# A minibinder on the sheet edge of a single-stranded DNA-binding protein

A phenylalanine sits midway along an accessible β strand of our target, a bacterial single-stranded DNA-binding protein, offering a partner both its backbone and its aromatic ring. We approach it with a 63-residue minibinder. All structures and changes in binding described here are computed predictions, and none has been confirmed by measurement.

Target sequence: MKNQVTLIGYVGSEPETRAYPSGDLVTSISLATSEKWRDRQSNELKEHTEWHRVVFRDRGGFKLGLRAKDLIQKGAKLFVQGPQRTRSWEKDGIKHRLTEVDADEFLLLDSVNKASEPSATDDAGSQTNWAQTYPEPDF

Starting binder: DVLRLFDFLGWDPEDAEYYRYDDGDAYYVEHDGNYYVIYVDDEGIYAYKIVDGEPNLIYAKMQ

Modelled complex:
């Protein structure tokens, strides 16, 4: 069986972050996706925007909730993937349901589409061994 | 996996330099004047864009 949602869209709300007593973070966003099509009956262009609740959770050493809190801003273009989850609870005799995408993967699409900042002096210097100047991952 | 990420971003794997570490792997990529580092360990895949010599996280995937 498979449960996987893939979304590319724009962040429509300021991220909201909560902490569990353990210190684990959960960051939530609203993500907008839009579709356009030509209606067969009217021959008009139509558009629909769907709003998705996406959550980023810390999971042990994988600090996705913290990373999302620090990196995601309203208006950002984002790739997200993860299972769809529906939470349910009852309060004051009222049943509540909330459907969300529980992200396990994300990409900040704006960051990869930007060109490098131009050098002010253009003194490029040697770029030999640039890969050797970056640190090993911090585990 | 990392090849899927390269394909999604339009990066050529031939442009990447690969290094193996005790705890994982790294891929160093130059694309369109930008520099990136992709780290892979047991917990996930992480990609950083190098901006003014500083690594900025742009991608994460839990494994």
């Amino acid at each position: 069986m498979k449960n996987q949602v893939t979304l590319i869209g724009y962040v429509g709300s300021e991220p909201e972050t909560r902490a569990y007593p353990s210190g684990d973070l959960v960051t939530s966003i609203s993500l907008a996706t839009s579709e356009k099509w030509r209606d067969r009956q009217s021959n008009e262009l139509k558009e629909h925007t769907e709003w998705h609740r996406v959550v980023f959770r810390d999971r042990g050493g994988f600090k996705l909730g913290l990373r999302a809190k620090d990196l995601i801003q309203k208006g950002a273009k984002l790739f997200v993937q993860g299972p769809q989850r529906t939470r349910s609870w009852e309060k004051d005799g009222i049943k509540h349901r909330l459907t969300e995408v529980d992200a396990d993967e994300f990409l900040l699409l704006d960051s990869v589409n930007k060109a490098s900042e131009p050098s002010a002096t253009d003194d490029a210097g040697s770029q030999t061994n640039w890969a050797q100047t970056y640190p090993e991952p911090d585990f | 996996d990392v090849l899927r990420l390269f394909d999604f971003l339009g990066w050529d794997p031939e442009d990447a330099e690969y290094y193996r570490y005790d705890d994982g792997d790294a891929y160093y990529v130059e694309h369109d004047g930008n520099y990136y580092v992709i780290y892979v360990d047991d917990e996930g895949i992480y990609a950083y864009k190098i901006v003014d010599g500083e690594p900025n996280l742009i991608y994460a995937k839990m494994q």

The binder's fifth strand pairs with the target's through backbone hydrogen bonds, from binder Ile58, Ala60 and Met62 to target Leu108, Phe106 and Asp104, respectively. On the binder's helix, Phe8 lies against target Ile8, Phe79, Leu107 and Leu109, and Arg4 forms a salt bridge with target Glu105. The binder's sheet also meets the target's C-terminal tail, from Trp130 to Phe139. Each mutant is made from the best design so far and judged against it.

## The paired strand and a nearby loop

A60H, in the binder's fifth strand, is predicted to weaken binding greatly. Alanine touches target Phe106 and hydrogen-bonds to its backbone, whereas the histidine mutant has no reliable placement on the target. A rigid, polar ring may be hard to bury here, though there are no new contacts to check that against. The starting design stays.

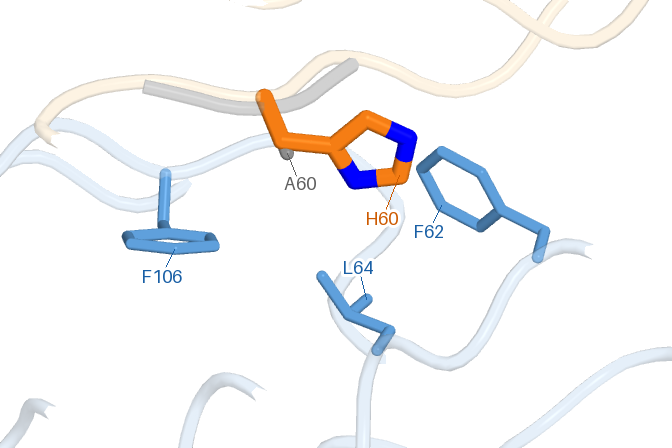
A60H laid onto the earlier design's pose, with the old side chain gray, the new one orange, and target Phe62, Leu64 and Phe106 blue. Here and below, any dashes link polar atoms that lie close in one sampled model; the text goes by what most predictions agree on, which may be fewer bonds.

Here E43D keeps predicted binding about steady. The glutamate, in a binder loop, rests on target Gly61, while the shorter aspartate only grazes Gly61 and Phe62. Binder Phe8 also loses target Leu109, and binder Tyr59 loses target Phe106, apparently at little cost. The mutation is not kept.

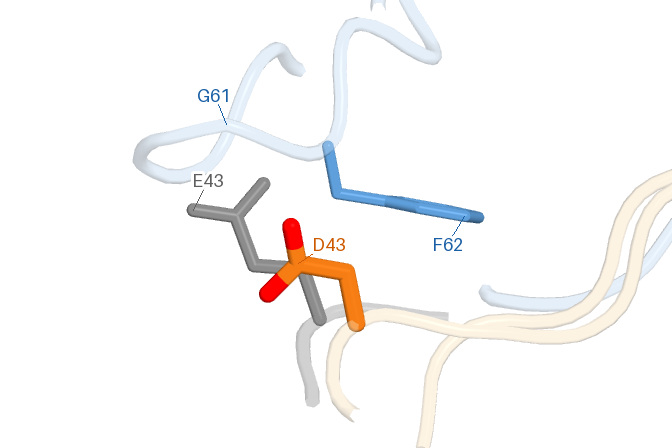
E43D beside target Gly61 and Phe62.

Against the target, the Y59I + M62Q form is predicted to perform far worse than the starting design. Binder Tyr59 normally hydrogen-bonds to target Glu105 and lies along Glu105, Phe106 and Leu107, while binder Met62 contacts target Arg59, Phe62 and Asp104. With both fifth-strand residues replaced, no clear binding mode emerges. We cannot divide the blame between the mutations, and both are dropped.

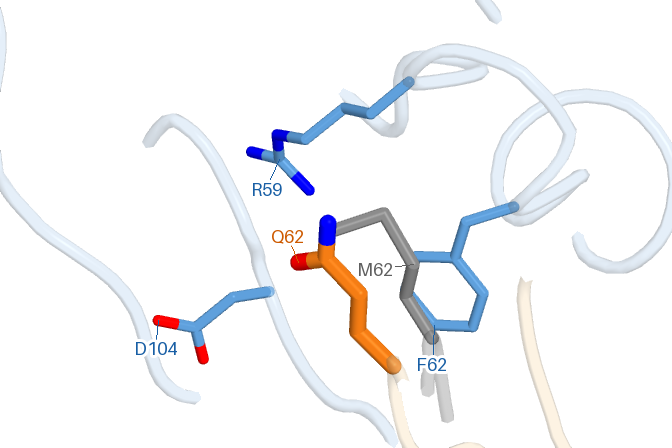
M62Q with target Arg59, Phe62 and Asp104.

Relative to the starting design, Y59F makes a poorer predicted binder. It removes only the tyrosine's hydroxyl, yet the complex can no longer be placed with certainty. I infer that the hydrogen bond to target Glu105 helps seat the strand, since neither phenylalanine nor the earlier isoleucine can supply it. Tyrosine stays.

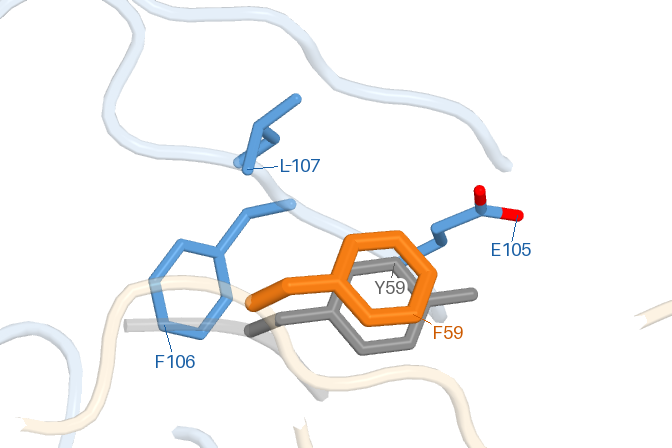
Y59F with target Glu105, Phe106 and Leu107.

A60L, in the paired strand, is predicted to strengthen binding greatly. Alanine reaches only target Phe106. Leucine keeps that contact and the backbone hydrogen bond, and extends to target Phe62, Leu64 and Arg67. It appears to fill a largely hydrophobic pocket that alanine leaves vacant and that the flat, polar histidine suits poorly. This mutant becomes the best design so far.

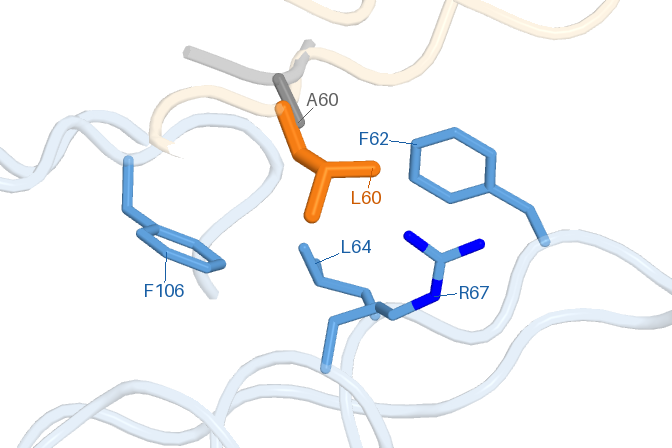
A60L among target Phe62, Leu64, Arg67 and Phe106.

## The first strand and the length of the fifth

Here Y21W leaves computed binding about level. In the binder's first strand, tyrosine lies against Glu136 and Pro137 of the target's tail. The larger tryptophan adds target Phe139, but binder Tyr39 loses its contact with Pro137, so gain and loss may cancel. The mutation is set aside.

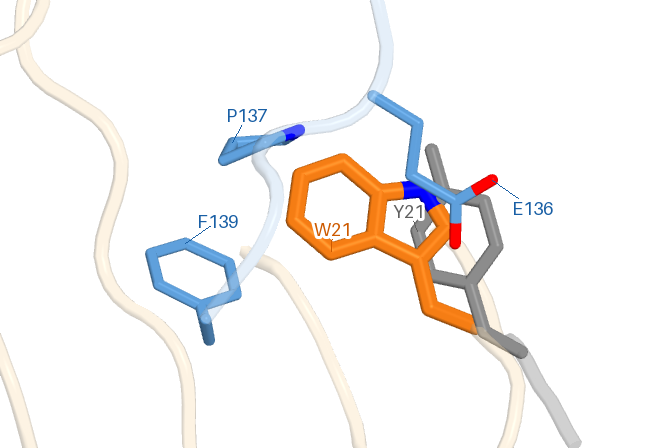
Y21W with target Glu136, Pro137 and Phe139.

The H31S + M62R form is predicted to perform better against the target than the best design so far. Binder position 31, in the second strand, has no lasting target contact as either residue. At binder position 62, arginine preserves methionine's contacts with target Arg59 and Phe62 and its backbone bond to Asp104. It trades packing against Asp104 for Leu64 and adds a hydrogen bond to the backbone of target Arg57.

A long aliphatic stem with a polar tip plausibly suits this spot, despite the like charge of target Arg59 nearby and a lost contact between binder Tyr21 and target Glu136. Neither mutation is tested alone, however, so the credit belongs to the pair, and both are carried forward.

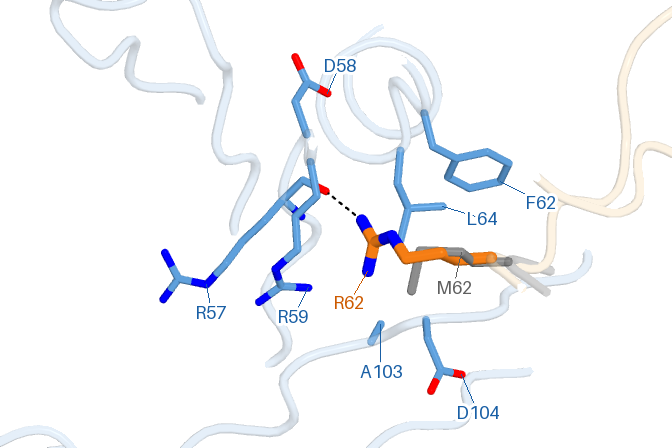
M62R with surrounding target residues, including Arg57, Arg59, Phe62, Leu64 and Asp104.

Relative to the best design so far, R20E + I58V gives a roughly equivalent predicted binder. Binder position 20 has no stable contact with the target in either charge. At position 58, the smaller valine gives up target Leu107 but holds Ser111 and the backbone bond to Leu108, which may be what matters most there. Neither mutation is kept.

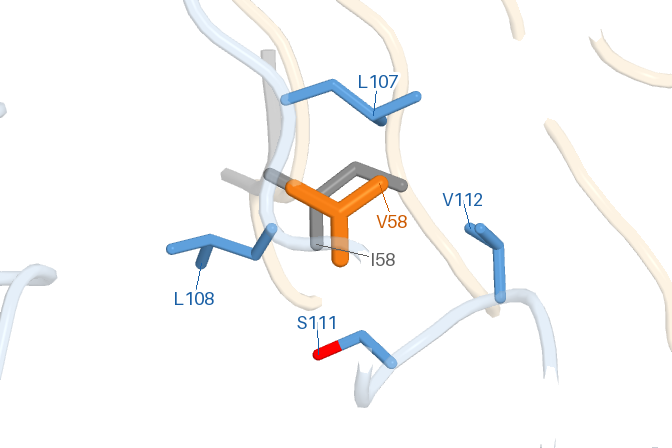
I58V with target Leu107, Leu108, Ser111 and Val112.

Y19F + L60A, in the binder's first and fifth strands, is predicted to weaken binding sharply. Phe19 gains a contact with target Tyr134 that the tyrosine lacks, but Ala60 withdraws from target Phe62, Leu64 and Arg67. Binder Phe8, Pro55 and Tyr59 also lose target Ile8, Tyr134 and Phe106, respectively. The emptied pocket is the natural suspect, though this pair does not isolate it. Both are discarded.

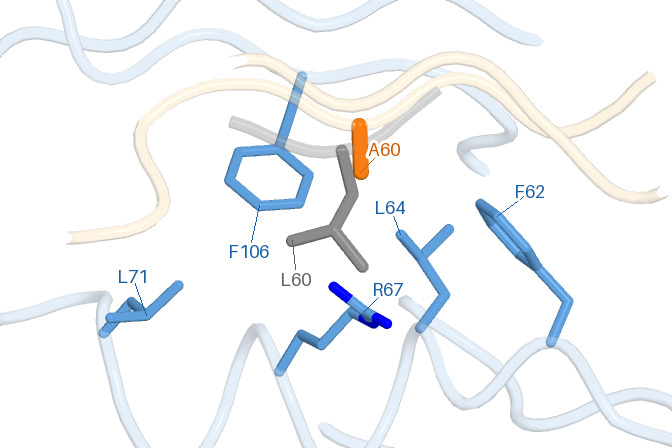
L60A among target Phe62, Leu64, Arg67, Leu71 and Phe106.

## The middle of the sheet and the target's tail

Here V37I holds predicted binding steady. Valine, in the binder's third strand, touches target Trp130, and isoleucine's extra carbon reaches Tyr134 as well. Binder Tyr21 also regains target Glu136. This added contact with the tail brings no evident benefit, so valine stays.

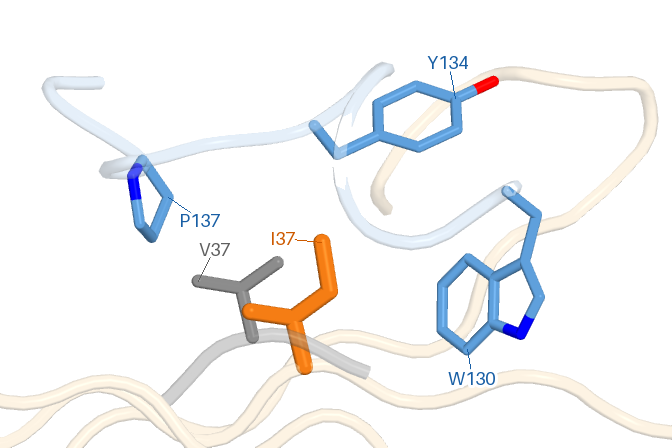
V37I with target Trp130, Tyr134 and Pro137.

Against the target, the Y36I form is expected to do worse than the best design so far. This third-strand tyrosine only brushes target Ser111 and Val112, and isoleucine makes no persistent contact. The binder shifts, bringing its Tyr21 onto target Trp130 while its Phe8, Pro55 and Tyr59 lose target Ile8, Tyr134 and Phe106. Perhaps the ring supports the binder's own fold and so positions other residues. The mutation is dropped.

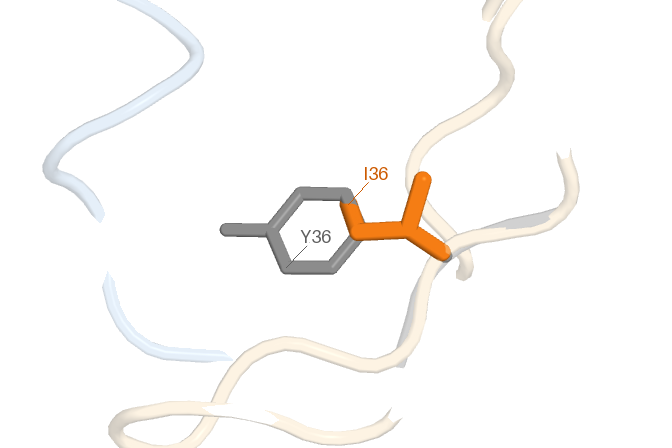
Y36I, with the old binder laid onto the new pose and no target residue near enough to draw.

Compared with the best design so far, Y21F + D32E makes an equivalent binder in the prediction. Tyr21, which now only skims target Pro135 and Glu136, becomes a phenylalanine resting on Pro135. In a binder loop, Glu32 just reaches target Asn113, Lys114 and Ala115, where aspartate has no regular contact. Both changes look peripheral, and neither is retained.

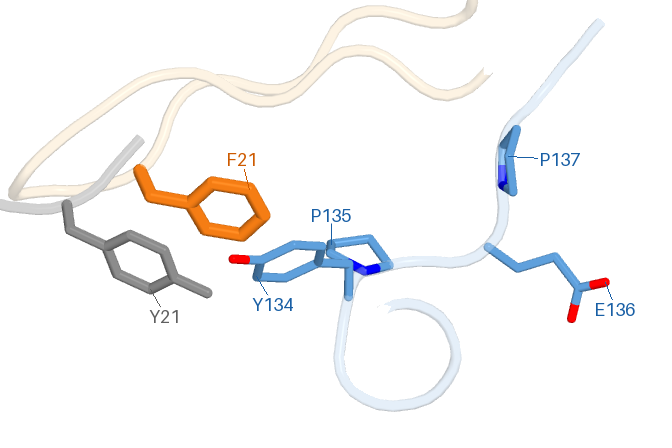
Y21F with target Tyr134, Pro135, Glu136 and Pro137.

Y28L + R62P, in the binder's second and fifth strands, greatly weakens predicted binding. Leu28 keeps the tyrosine's contact with target Trp130 but loses Ala131. Pro62 touches target Phe62 and Asp104, but gives up Arg59, Leu64 and the hydrogen bonds to the Arg57 and Asp104 backbones. Elsewhere, binder Lys61 gains a salt bridge with target Glu105, and binder Pro55 leaves target Tyr134. Proline has no amide hydrogen and fits β pairing poorly, which could explain the result, although Y28L may contribute. Neither is kept.

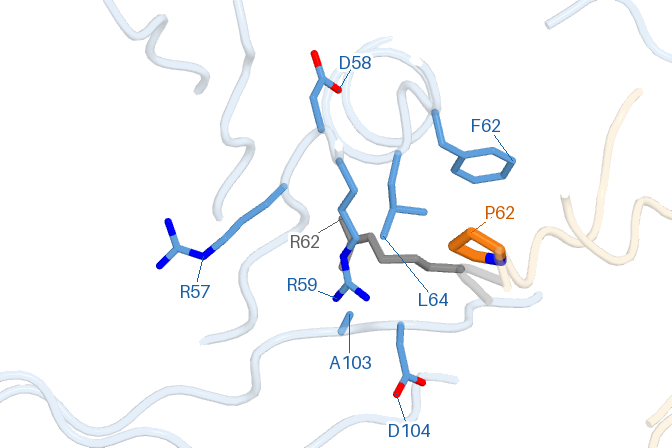
R62P with nearby target residues, including Arg57, Arg59, Phe62, Leu64 and Asp104.

Here Y36V lowers computed binding by a large margin. The tyrosine's faint contacts with target Ser111 and Val112 vanish, the binder shifts, and its Phe8 again loses target Ile8. Such light direct contact hardly explains the loss. Both β-branched replacements do harm, the smaller one more, which fits a structural role for the ring. Tyr36 stays.

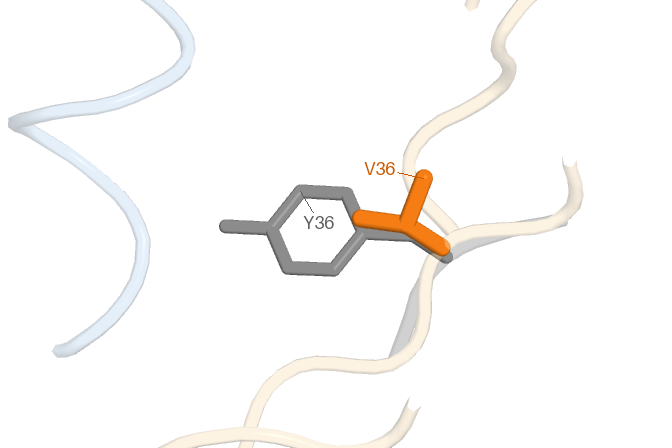
Y36V, with the old binder overlaid on the new pose and no target residue within drawing range.

The Y35L form is predicted to perform on a par with the best design so far. This third-strand tyrosine lightly touches target Gln127, whereas leucine settles against Trp130. Binder Tyr21 picks up target Glu136 as binder Pro55 loses target Tyr134. The tail seems to accept either arrangement, and the mutation is not carried forward.

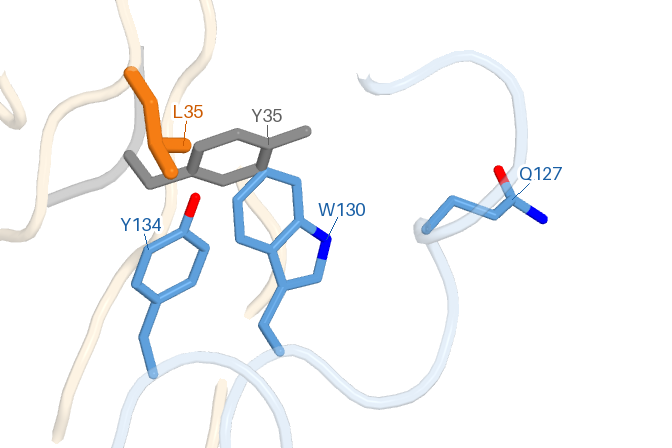
Y35L with target Gln127, Trp130 and Tyr134.

## The Phe106 pocket and the flanks of the interface

Relative to the best design so far, L60A alone makes a poorer predicted binder. Alanine retains the packing and backbone bond with target Phe106 but cannot reach Phe62, Leu64 or Arg67. The binder moves, and its Pro55 loses target Tyr134. This reversion isolates the value of the leucine side chain, which stays.

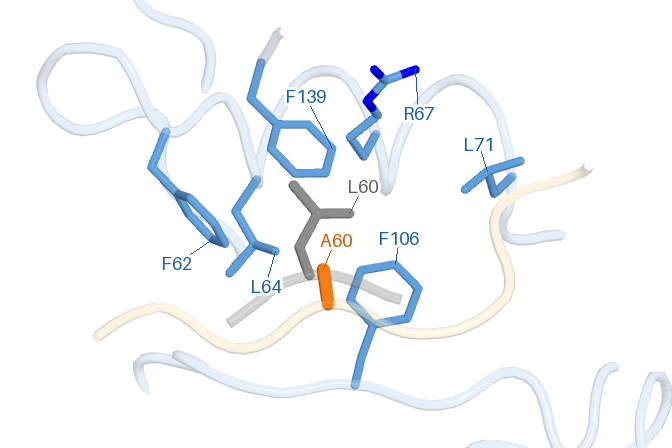
L60A with target Phe62, Leu64, Arg67, Leu71, Phe106 and Phe139.

W11R, in a binder loop, is predicted to strengthen binding. Neither residue has a sustained contact with the target, so the direct contacts do not explain it. Elsewhere, binder Arg4 gains packing against target Phe79 and a hydrogen bond to Gln81, and binder Tyr39 gains a hydrogen bond to the backbone of target Tyr134. The effect is presumably indirect. This mutant becomes the best design so far.

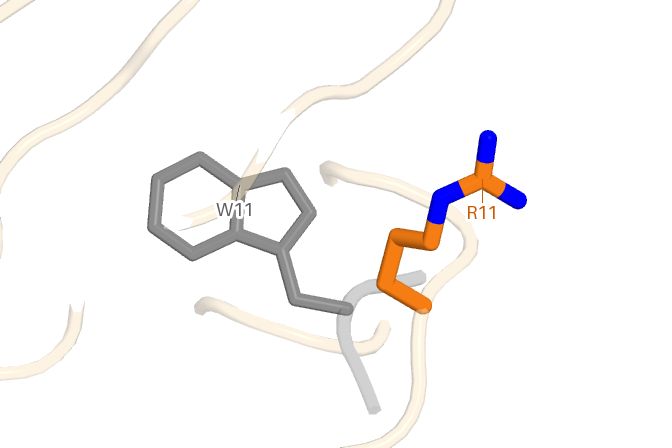
W11R, with no target residue close enough to be shown.

Here I50F keeps predicted binding about the same. Isoleucine, in the binder's fourth strand, lies against target Trp130 and Tyr134, and phenylalanine holds neither. As the binder shifts, its Tyr28 loses Trp130 and its Tyr39 loses the bond to Tyr134. Binder Asp23 also moves away from the like charge of target Glu136, which may compensate. Isoleucine stays.

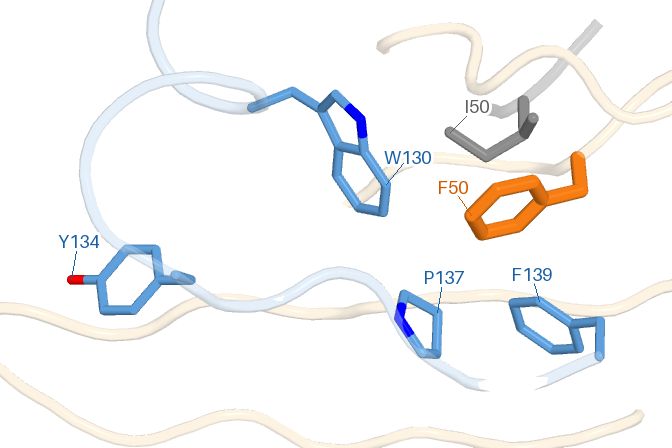
I50F with target Trp130, Tyr134, Pro137 and Phe139.

Against the target, the L60M form is predicted to match the best design so far. Like leucine, methionine contacts target Phe62, Leu64, Arg67 and Phe106 and keeps the backbone bond, suggesting that the pocket accepts either nonpolar chain. Binder Ile50 loses target Trp130, and binder Arg62 loses its bond to target Arg57, without a clear penalty. Leucine is retained.

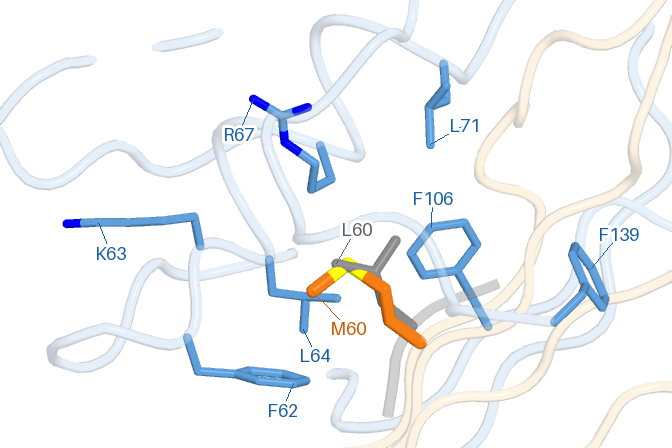
L60M among target residues including Phe62, Leu64, Arg67 and Phe106.

## The whole interface

The best design overall carries W11R + H31S + A60L + M62R. Its modelled interface is well defined, and it is predicted to bind far better than the starting design.

Final binder: DVLRLFDFLGRDPEDAEYYRYDDGDAYYVESDGNYYVIYVDDEGIYAYKIVDGEPNLIYLKRQ

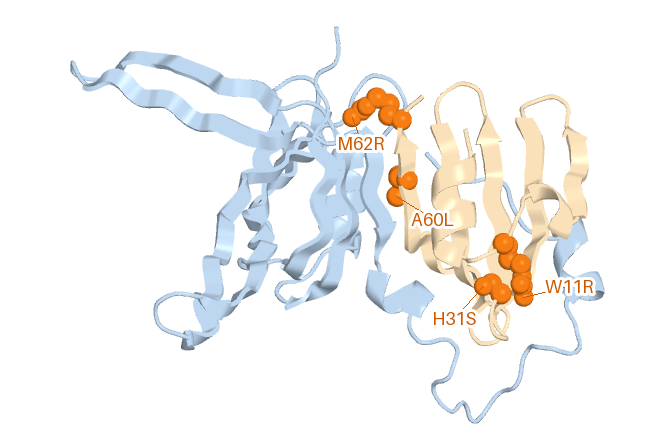
The final complex, with the target pale blue, the binder pale orange, and side chains that differ from the start as orange spheres.

The predictions favor a binder strand whose positions 58, 60 and 62 pair with the backbone of target Leu108, Phe106 and Asp104. The clearest preference is for leucine or methionine at binder position 60, filling the pocket of target Phe62, Leu64, Arg67 and Phe106. Binder position 59 favors tyrosine, probably for its hydrogen bond to target Glu105. Arginine at binder position 62 is favored in company with Ser31. With little or no direct contact, binder Tyr36 and Arg11 also help.

Binder Arg4 and Phe8 hold the neighboring target surface, though neither is tested by mutation. Facing the target's tail, binder positions 21, 35, 37 and 50 tolerate the hydrophobic exchanges tried but gain nothing from them. The predictions argue against alanine or histidine at binder position 60, losing the hydroxyl at 59, isoleucine or valine at 36 and, with less certainty, proline or glutamine at 62.